The target is a PIN domain-containing protein from Nonlabens.

Target sequence: MKYFLDTNILVDLVTMRAPFGKVAAQLFETAKKEKWELFSSAISITTTHYILSKSLDNRSATEVIGKILDLLTIVPADSSILRRAVSHPISDYEDAVQFECAASLKGVDGFITRNKKDFKHASIPVFAPEEVLF

Starting binder sequence: NSSQREIIEFFLFRVELSLKLLASILKKLKNGSGESEEELIERFEEVAKLLVEQIADFAEMMKEWREEQ

Here is the predicted structure of the unmutated complex.
Amino acid sequence: MKYFLDTNILVDLVTMRAPFGKVAAQLFETAKKEKWELFSSAISITTTHYILSKSLDNRSATEVIGKILDLLTIVPADSSILRRAVSHPISDYEDAVQFECAASLKGVDGFITRNKKDFKHASIPVFAPEEVLF
Amino acid sequence: NSSQREIIEFFLFRVELSLKLLASILKKLKNGSGESEEELIERFEEVAKLLVEQIADFAEMMKEWREEQ
Repeated sequence: MKYFLDTNILVDLVTMRAPFGKVAAQLFETAKKEKWELFSSAISITTTHYILSKSLDNRSATEVIGKILDLLTIVPADSSILRRAVSHPISDYEDAVQFECAASLKGVDGFITRNKKDFKHASIPVFAPEEVLF
Repeated sequence: NSSQREIIEFFLFRVELSLKLLASILKKLKNGSGESEEELIERFEEVAKLLVEQIADFAEMMKEWREEQ
């Protein structure tokens, strides 16, 4: 299985806020057990670092990001992806960019987000994290 | 086996992250970060509770691995 993760899933994992931190940890654990390939974007990585640096110092946040990068494959966003996001029906531009990154993956099985309603009109399946954990 | 090793490595990452977060909260309480003391204590409790739950879940998983021999 190939799953692209929304930024909020990474944030949930590293902030450990209830109840979402536990679900995010279960997702990554299940991915190890089931040998899923997990993907995300550079925007998600930099956003997660920014949020984490408010809780930790900058160097510690960077070390954590290094470990996160061992768990994921990053899908690059080129100008083509950014331009398609401009005209995408998704109203939030960052969300549109993430979705276009996911759609550029060959054989992607789903986009995982806590906010499925923000990703209507999706060309690939959209799941809440709980929906792939059964 | 290799699946179990990867799961152990991920659990180790979660424990280390949790301890970094808890230590950071304690440093803020000690040094006076400008954040609400009540909010910092609530964050500490939240992270600590999740860590305890993760340890308990992992210990149960290891018991299941032993029983599958």

All structures and outcomes here come from comparing computed predictions, and none has been measured.

Round 1. What happens when the starting binder receives F13Q/R43Y, one change in each helix?

Result: Predicted affinity is about the same, so the starting binder remains the working design. Binder F13 lies against target V64, K67, I68 and L71, whereas the polar Q13 keeps only K67. Binder Y43 retains the hydrogen bond to the target's T15 backbone and removes a positive charge from beside target R17. A loss at one site may offset a gain at the other.

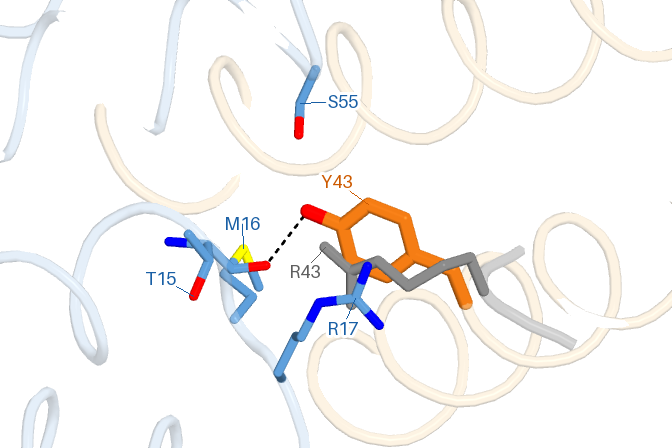
R43Y near target T15, M16, R17 and S55, with the old side chain in gray, the new one in orange and target residues in blue. Throughout, dashed lines are the polar contacts of just the one model drawn; the discussion ignores those that don't recur across predictions.

Round 2. What does L17F, in the middle of the binder's first helix, do?

Result: It lowers predicted affinity and is dropped. Binder L17 rests on target V14 and V64, and phenylalanine reaches M16 and L52 as well. Elsewhere, however, binder F10, K20 and E46 lose their packing against target L13, L56 and A18, respectively. The ring suits this hydrophobic patch chemically, but its shape may disturb how the rest of the binder sits.

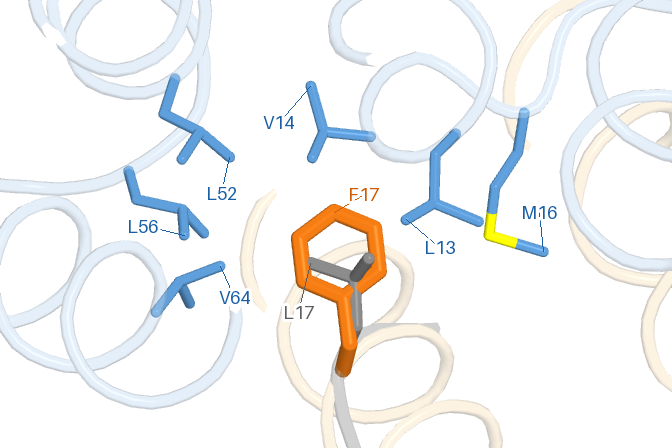
L17F among target L13, V14, M16, L52, L56 and V64.

Round 3. How does the design respond to K20Y/K28L, farther along the first helix?

Result: Predicted affinity is far lower, and both lysines stay. In the working design, K20 forms a salt bridge with target E63 and leans on L56, while K28 hydrogen-bonds to the target's K54 backbone. The variant cannot be placed reliably, so its contacts are unknown. Tyrosine lacks the charge and leucine the side-chain donor for those polar links, and either loss could matter.

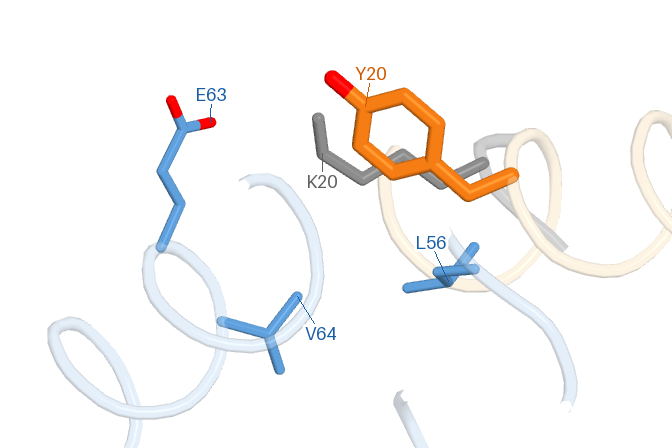
K20Y beside target L56, E63 and V64.

Round 4. What is the effect of N31Y, at the end of the first helix?

Result: Predicted affinity is essentially unchanged, and the change is not kept. Neither asparagine nor tyrosine makes a lasting contact with the target from here, which probably explains the tolerance. Binder F13 also loses touch with target L71, at no evident cost.

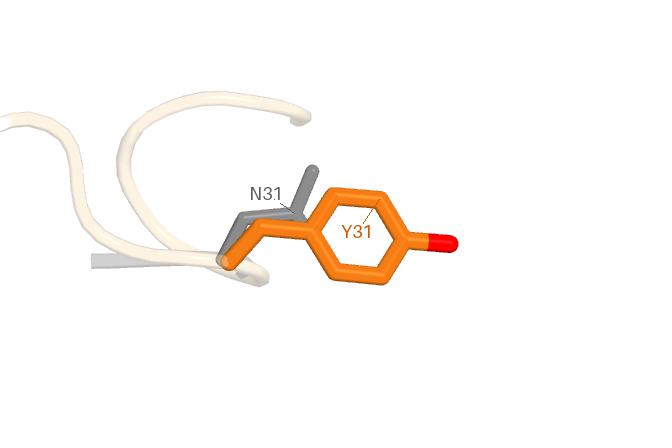
N31Y on the binder, with no target residue near enough to draw.

Round 5. What comes of V47I/L50M in the second helix?

Result: The pair leaves predicted affinity about level, so the working design stands. Binder I47 touches target M16 just as valine does. At binder position 50, methionine keeps target M16 and G21 but trades K22 for R17 and A18, while binder K20 slips off target L56. Both changes preserve hydrophobic character and seem to exchange one workable fit for another.

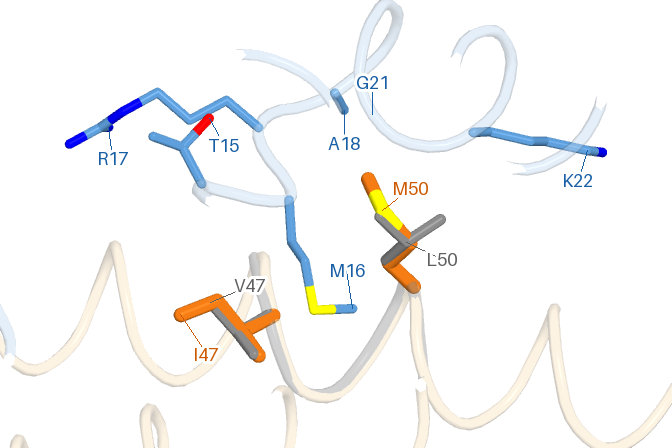
V47I/L50M near target T15, M16, R17, A18, G21 and K22.

Round 6. How does the binder fare with E6M/E46L, which replaces a glutamate in each helix?

Result: Its predicted affinity is much lower, and the pair is discarded. Binder E6 ordinarily makes a salt bridge with target K35, and binder E46 lies against target R17 and A18, hydrogen-bonding to the latter's backbone. Hydrophobic side chains cannot reproduce these polar interactions. That is a plausible cause, but the variant has no dependable modelled arrangement, and neither change is tested alone.

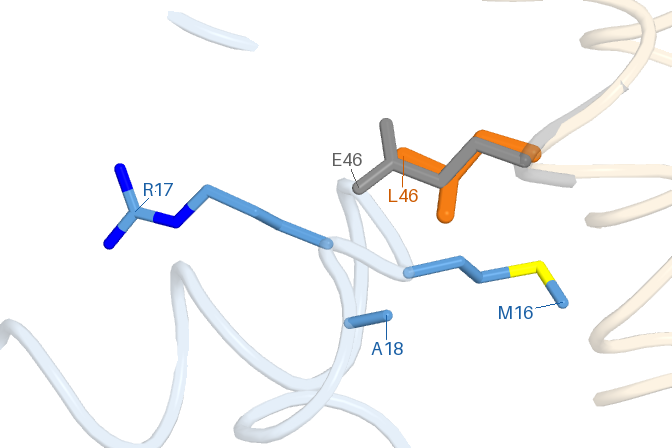
E46L beside target M16, R17 and A18.

Round 7. What follows from F13I/L21N, both in the first helix?

Result: Predicted affinity falls sharply, so neither change is kept. The prediction fails to settle on a placement for this binder. In the working design, F13 covers the target patch around V64 and I68, and L21 spans target M16 and L56. Losing the ring, putting a polar amide between hydrophobic residues, or both could be responsible.

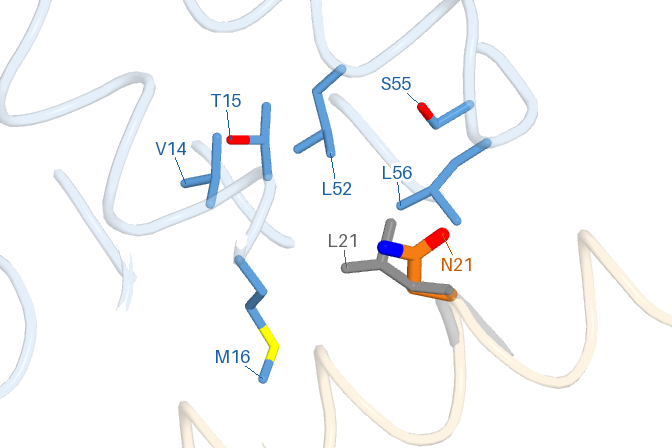
L21N, laid onto the working design's pose, near target V14, T15, M16, L52, S55 and L56.

Round 8. What happens with S3E/R43Y, near the start of each helix?

Result: Predicted affinity is higher, and this becomes the working design. Binder S3 only grazes target K32 and K35, and E3 forms no persistent contact, though its negative charge may suit those lysines. Binder Y43 keeps arginine's hydrogen bond to the target's T15 backbone and its packing against R17, without the like-charge repulsion. Binder R14 also gains contact with target M16. Since R43Y gives no net gain alongside F13Q and is never tried alone, the credit belongs to the pair.

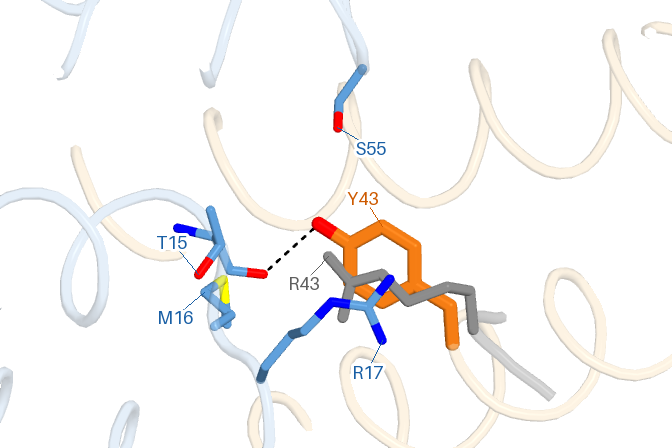
R43Y with target T15, M16, R17 and S55.

Round 9. What does L50Y do in the second helix?

Result: Predicted affinity comes out lower, and the working design keeps leucine. Tyrosine touches the same target residues, M16, G21 and K22, and adds a hydrogen bond to the G21 backbone. The first helix's contacts shift, though: binder R14 leaves target L13 for A25 and a salt bridge with E29, binder F10 gains target A25, and binder S18 loses target M16. In this sequence, accommodating the ring may cost more than it returns.

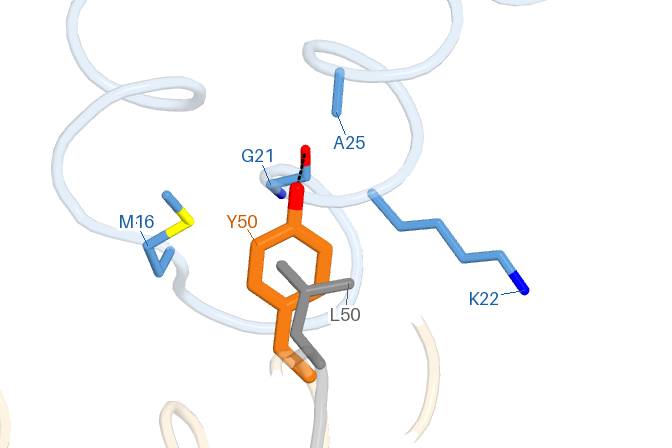
L50Y beside target M16, G21, K22 and A25.

Round 10. How does L21P, within the first helix, affect the design?

Result: It makes predicted affinity far lower and is rejected. Binder L21 nestles against target T15, M16 and L56, while the proline variant has no trustworthy position on the target. Proline lacks both leucine's reach and the backbone NH needed for helical hydrogen bonding, so it probably harms the packing and the helix together.

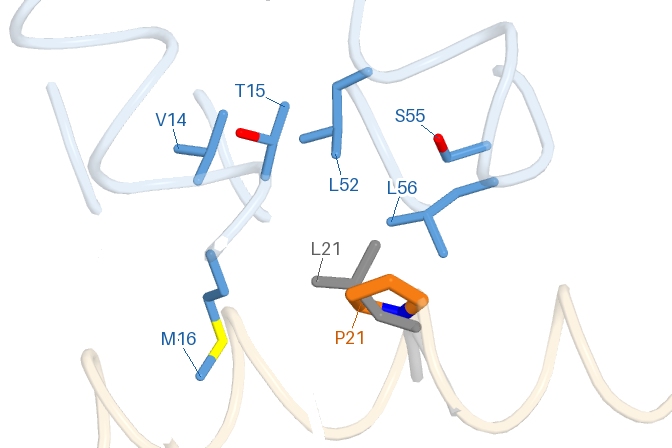
L21P, laid onto the working design's pose, among target V14, T15, M16, L52, S55 and L56.

Round 11. What is the effect of L17I/L50Y, one change per helix?

Result: Predicted affinity is much lower, and the working design stands. Binder I17 keeps target V14 and V64 and adds M16, while binder Y50 retains leucine's partners. Much as with L50Y alone, binder R14 exchanges target L13 for E29, and binder S18 loses target M16. The steeper drop suggests an added cost from isoleucine, perhaps because it branches close to the backbone, though its contacts reveal no clear defect.

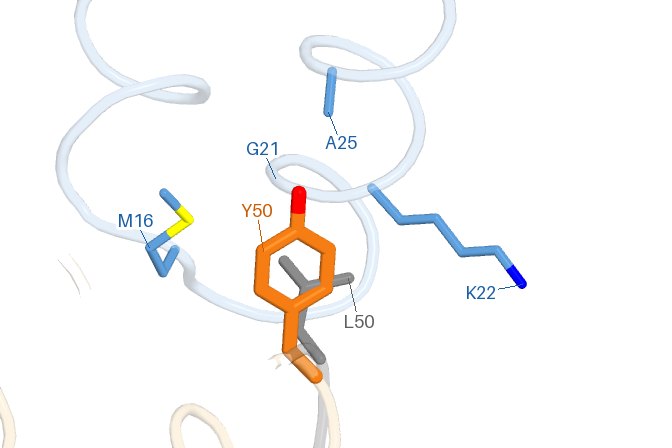
L50Y near target M16, G21, K22 and A25.

Round 12. What comes of L17M/L21Q, a turn apart on the first helix?

Result: A large drop in predicted affinity rules the pair out. The binder's leucines cover a hydrophobic stretch that includes target V14, M16, L56 and V64. Methionine is more flexible and glutamine is polar, so together they may cover it poorly. The variant's placement is too uncertain to confirm this.

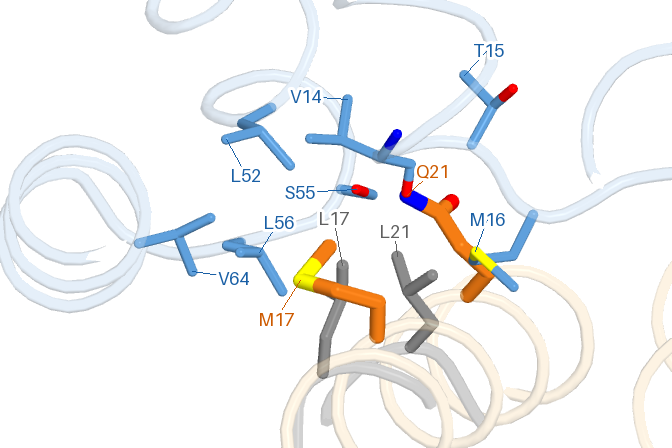
L17M/L21Q with target V14, T15, M16, L52, S55, L56 and V64.

Round 13. How does the design respond to L21M/E46M, which puts methionine in each helix?

Result: Predicted affinity is far lower, and neither change is carried forward. Binder M21 keeps target M16 and L56 but swaps T15 for S55. Binder M46 touches target R17 and A18, but the salt bridge that E46 now makes with R17 is gone. Binder R14 also leaves target L13 and M16 for E29. The lost charge pairing and the altered fit at position 21 are both possible causes.

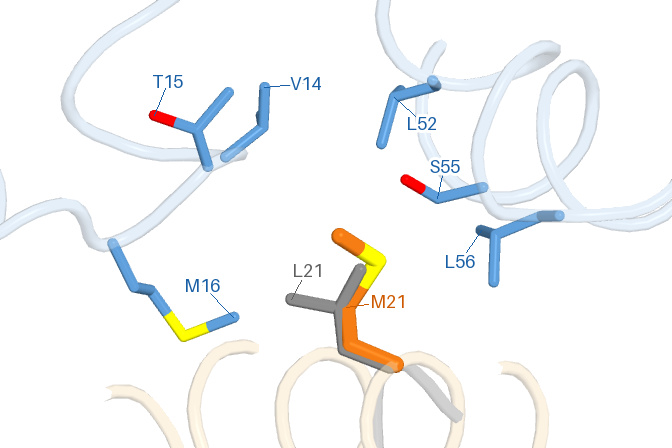
L21M among target V14, T15, M16, L52, S55 and L56.

Round 14. What does S18A, in the middle of the first helix, do?

Result: It gives higher predicted affinity and joins the working design. Alanine touches target M16, as serine does, but it brings no hydroxyl to that hydrophobic side chain and generally favors a helix. Binder L17 now reaches target M16 too, and binder E46 gains a hydrogen bond to the target's A18 backbone. The small nonpolar residue seems to help both helices settle around M16.

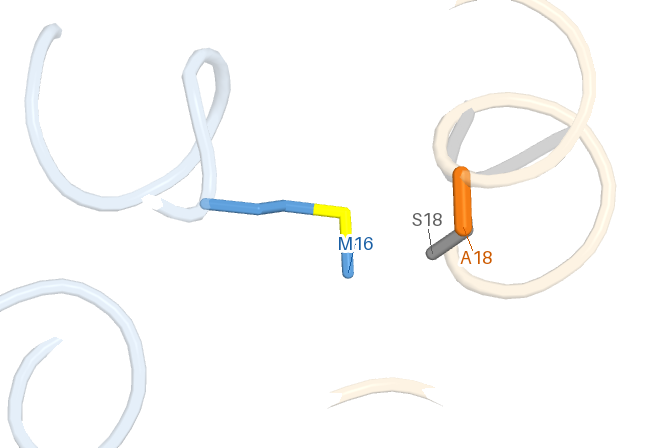
S18A beside target M16.

Round 15. What follows from Y43M/E53W in the second helix?

Result: Predicted affinity hardly moves, so the pair is not adopted. Binder M43 stays against target R17 but loses the hydrogen bond to the T15 backbone. Binder W53 replaces a salt bridge to target K22 with packing against K22 and Q26. Elsewhere, binder Q54 gains a hydrogen bond to target E29, while binder D57 brings a like charge near it. These gains and losses may roughly cancel.

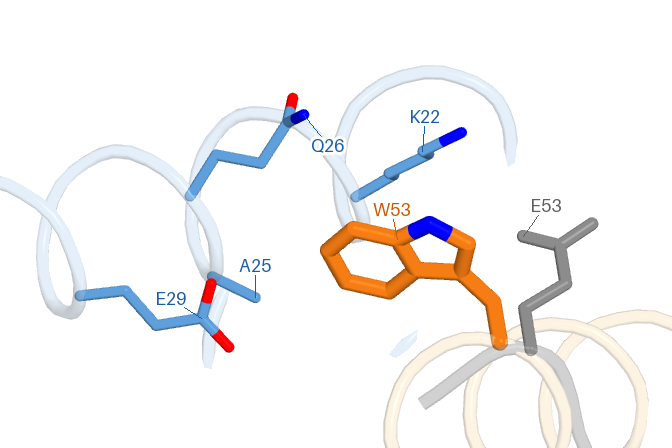
E53W near target K22, A25, Q26 and E29.

Round 16. How does the binder fare with I7L/L50Y, one change in each helix?

Result: Predicted affinity is higher, and both changes are kept. In the working design I7 has no stable contact, whereas L7 lies along target E29, K32 and K33, whose side-chain carbons offer nonpolar surface. Binder Y50 adds target A25 to leucine's partners. Binder F10 gains target L13 and A25, and binder E3 reaches target K33, although binder R14 lets go of target L13 and M16. Because L50Y alone lowers predicted affinity in round 9, I7L may drive the gain, but S18A is now present too and could alter how the ring fits.

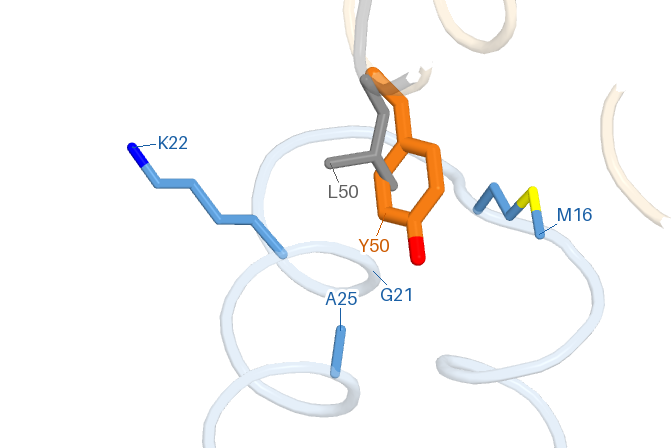
L50Y with target M16, G21, K22 and A25.

The best design overall carries S3E/I7L/S18A/R43Y/L50Y. Its predicted affinity is far higher than the starting binder's, and its interface is modelled with confidence.

Final sequence: NSEQRELIEFFLFRVELALKLLASILKKLKNGSGESEEELIEYFEEVAKYLVEQIADFAEMMKEWREEQ

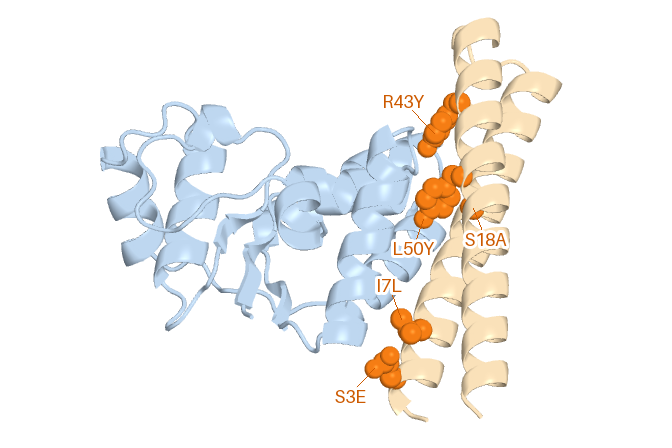
The final complex, with the target in pale blue, the binder in pale orange and side chains that differ from the start as orange spheres.

Against this target, the predictions favor a hydrophobic face on the binder's first helix. Binder F10 sits among target L13, A25, F28 and L71, flanked by binder L7 and F13. Leucines at binder positions 17 and 21 cover target V14, M16, L56 and V64, and a small nonpolar residue at position 18 suits target M16. On the second helix, an uncharged residue at 43 fits beside target R17, while tyrosine at 50 is favored only in the company of binder L7 and A18.

Around this core, the favored design pairs binder E3, R14, K20 and E46 with the opposite charges of target K35, E29, E63 and R17, respectively, and binder S24, K28 and Y43 hydrogen-bond to the target's backbone. The predictions argue against phenylalanine at 17 and proline at 21. On the evidence of paired changes, they also discourage other replacements of those leucines, and trading the charged residues at binder positions 6, 20, 28 and 46 for hydrophobic ones.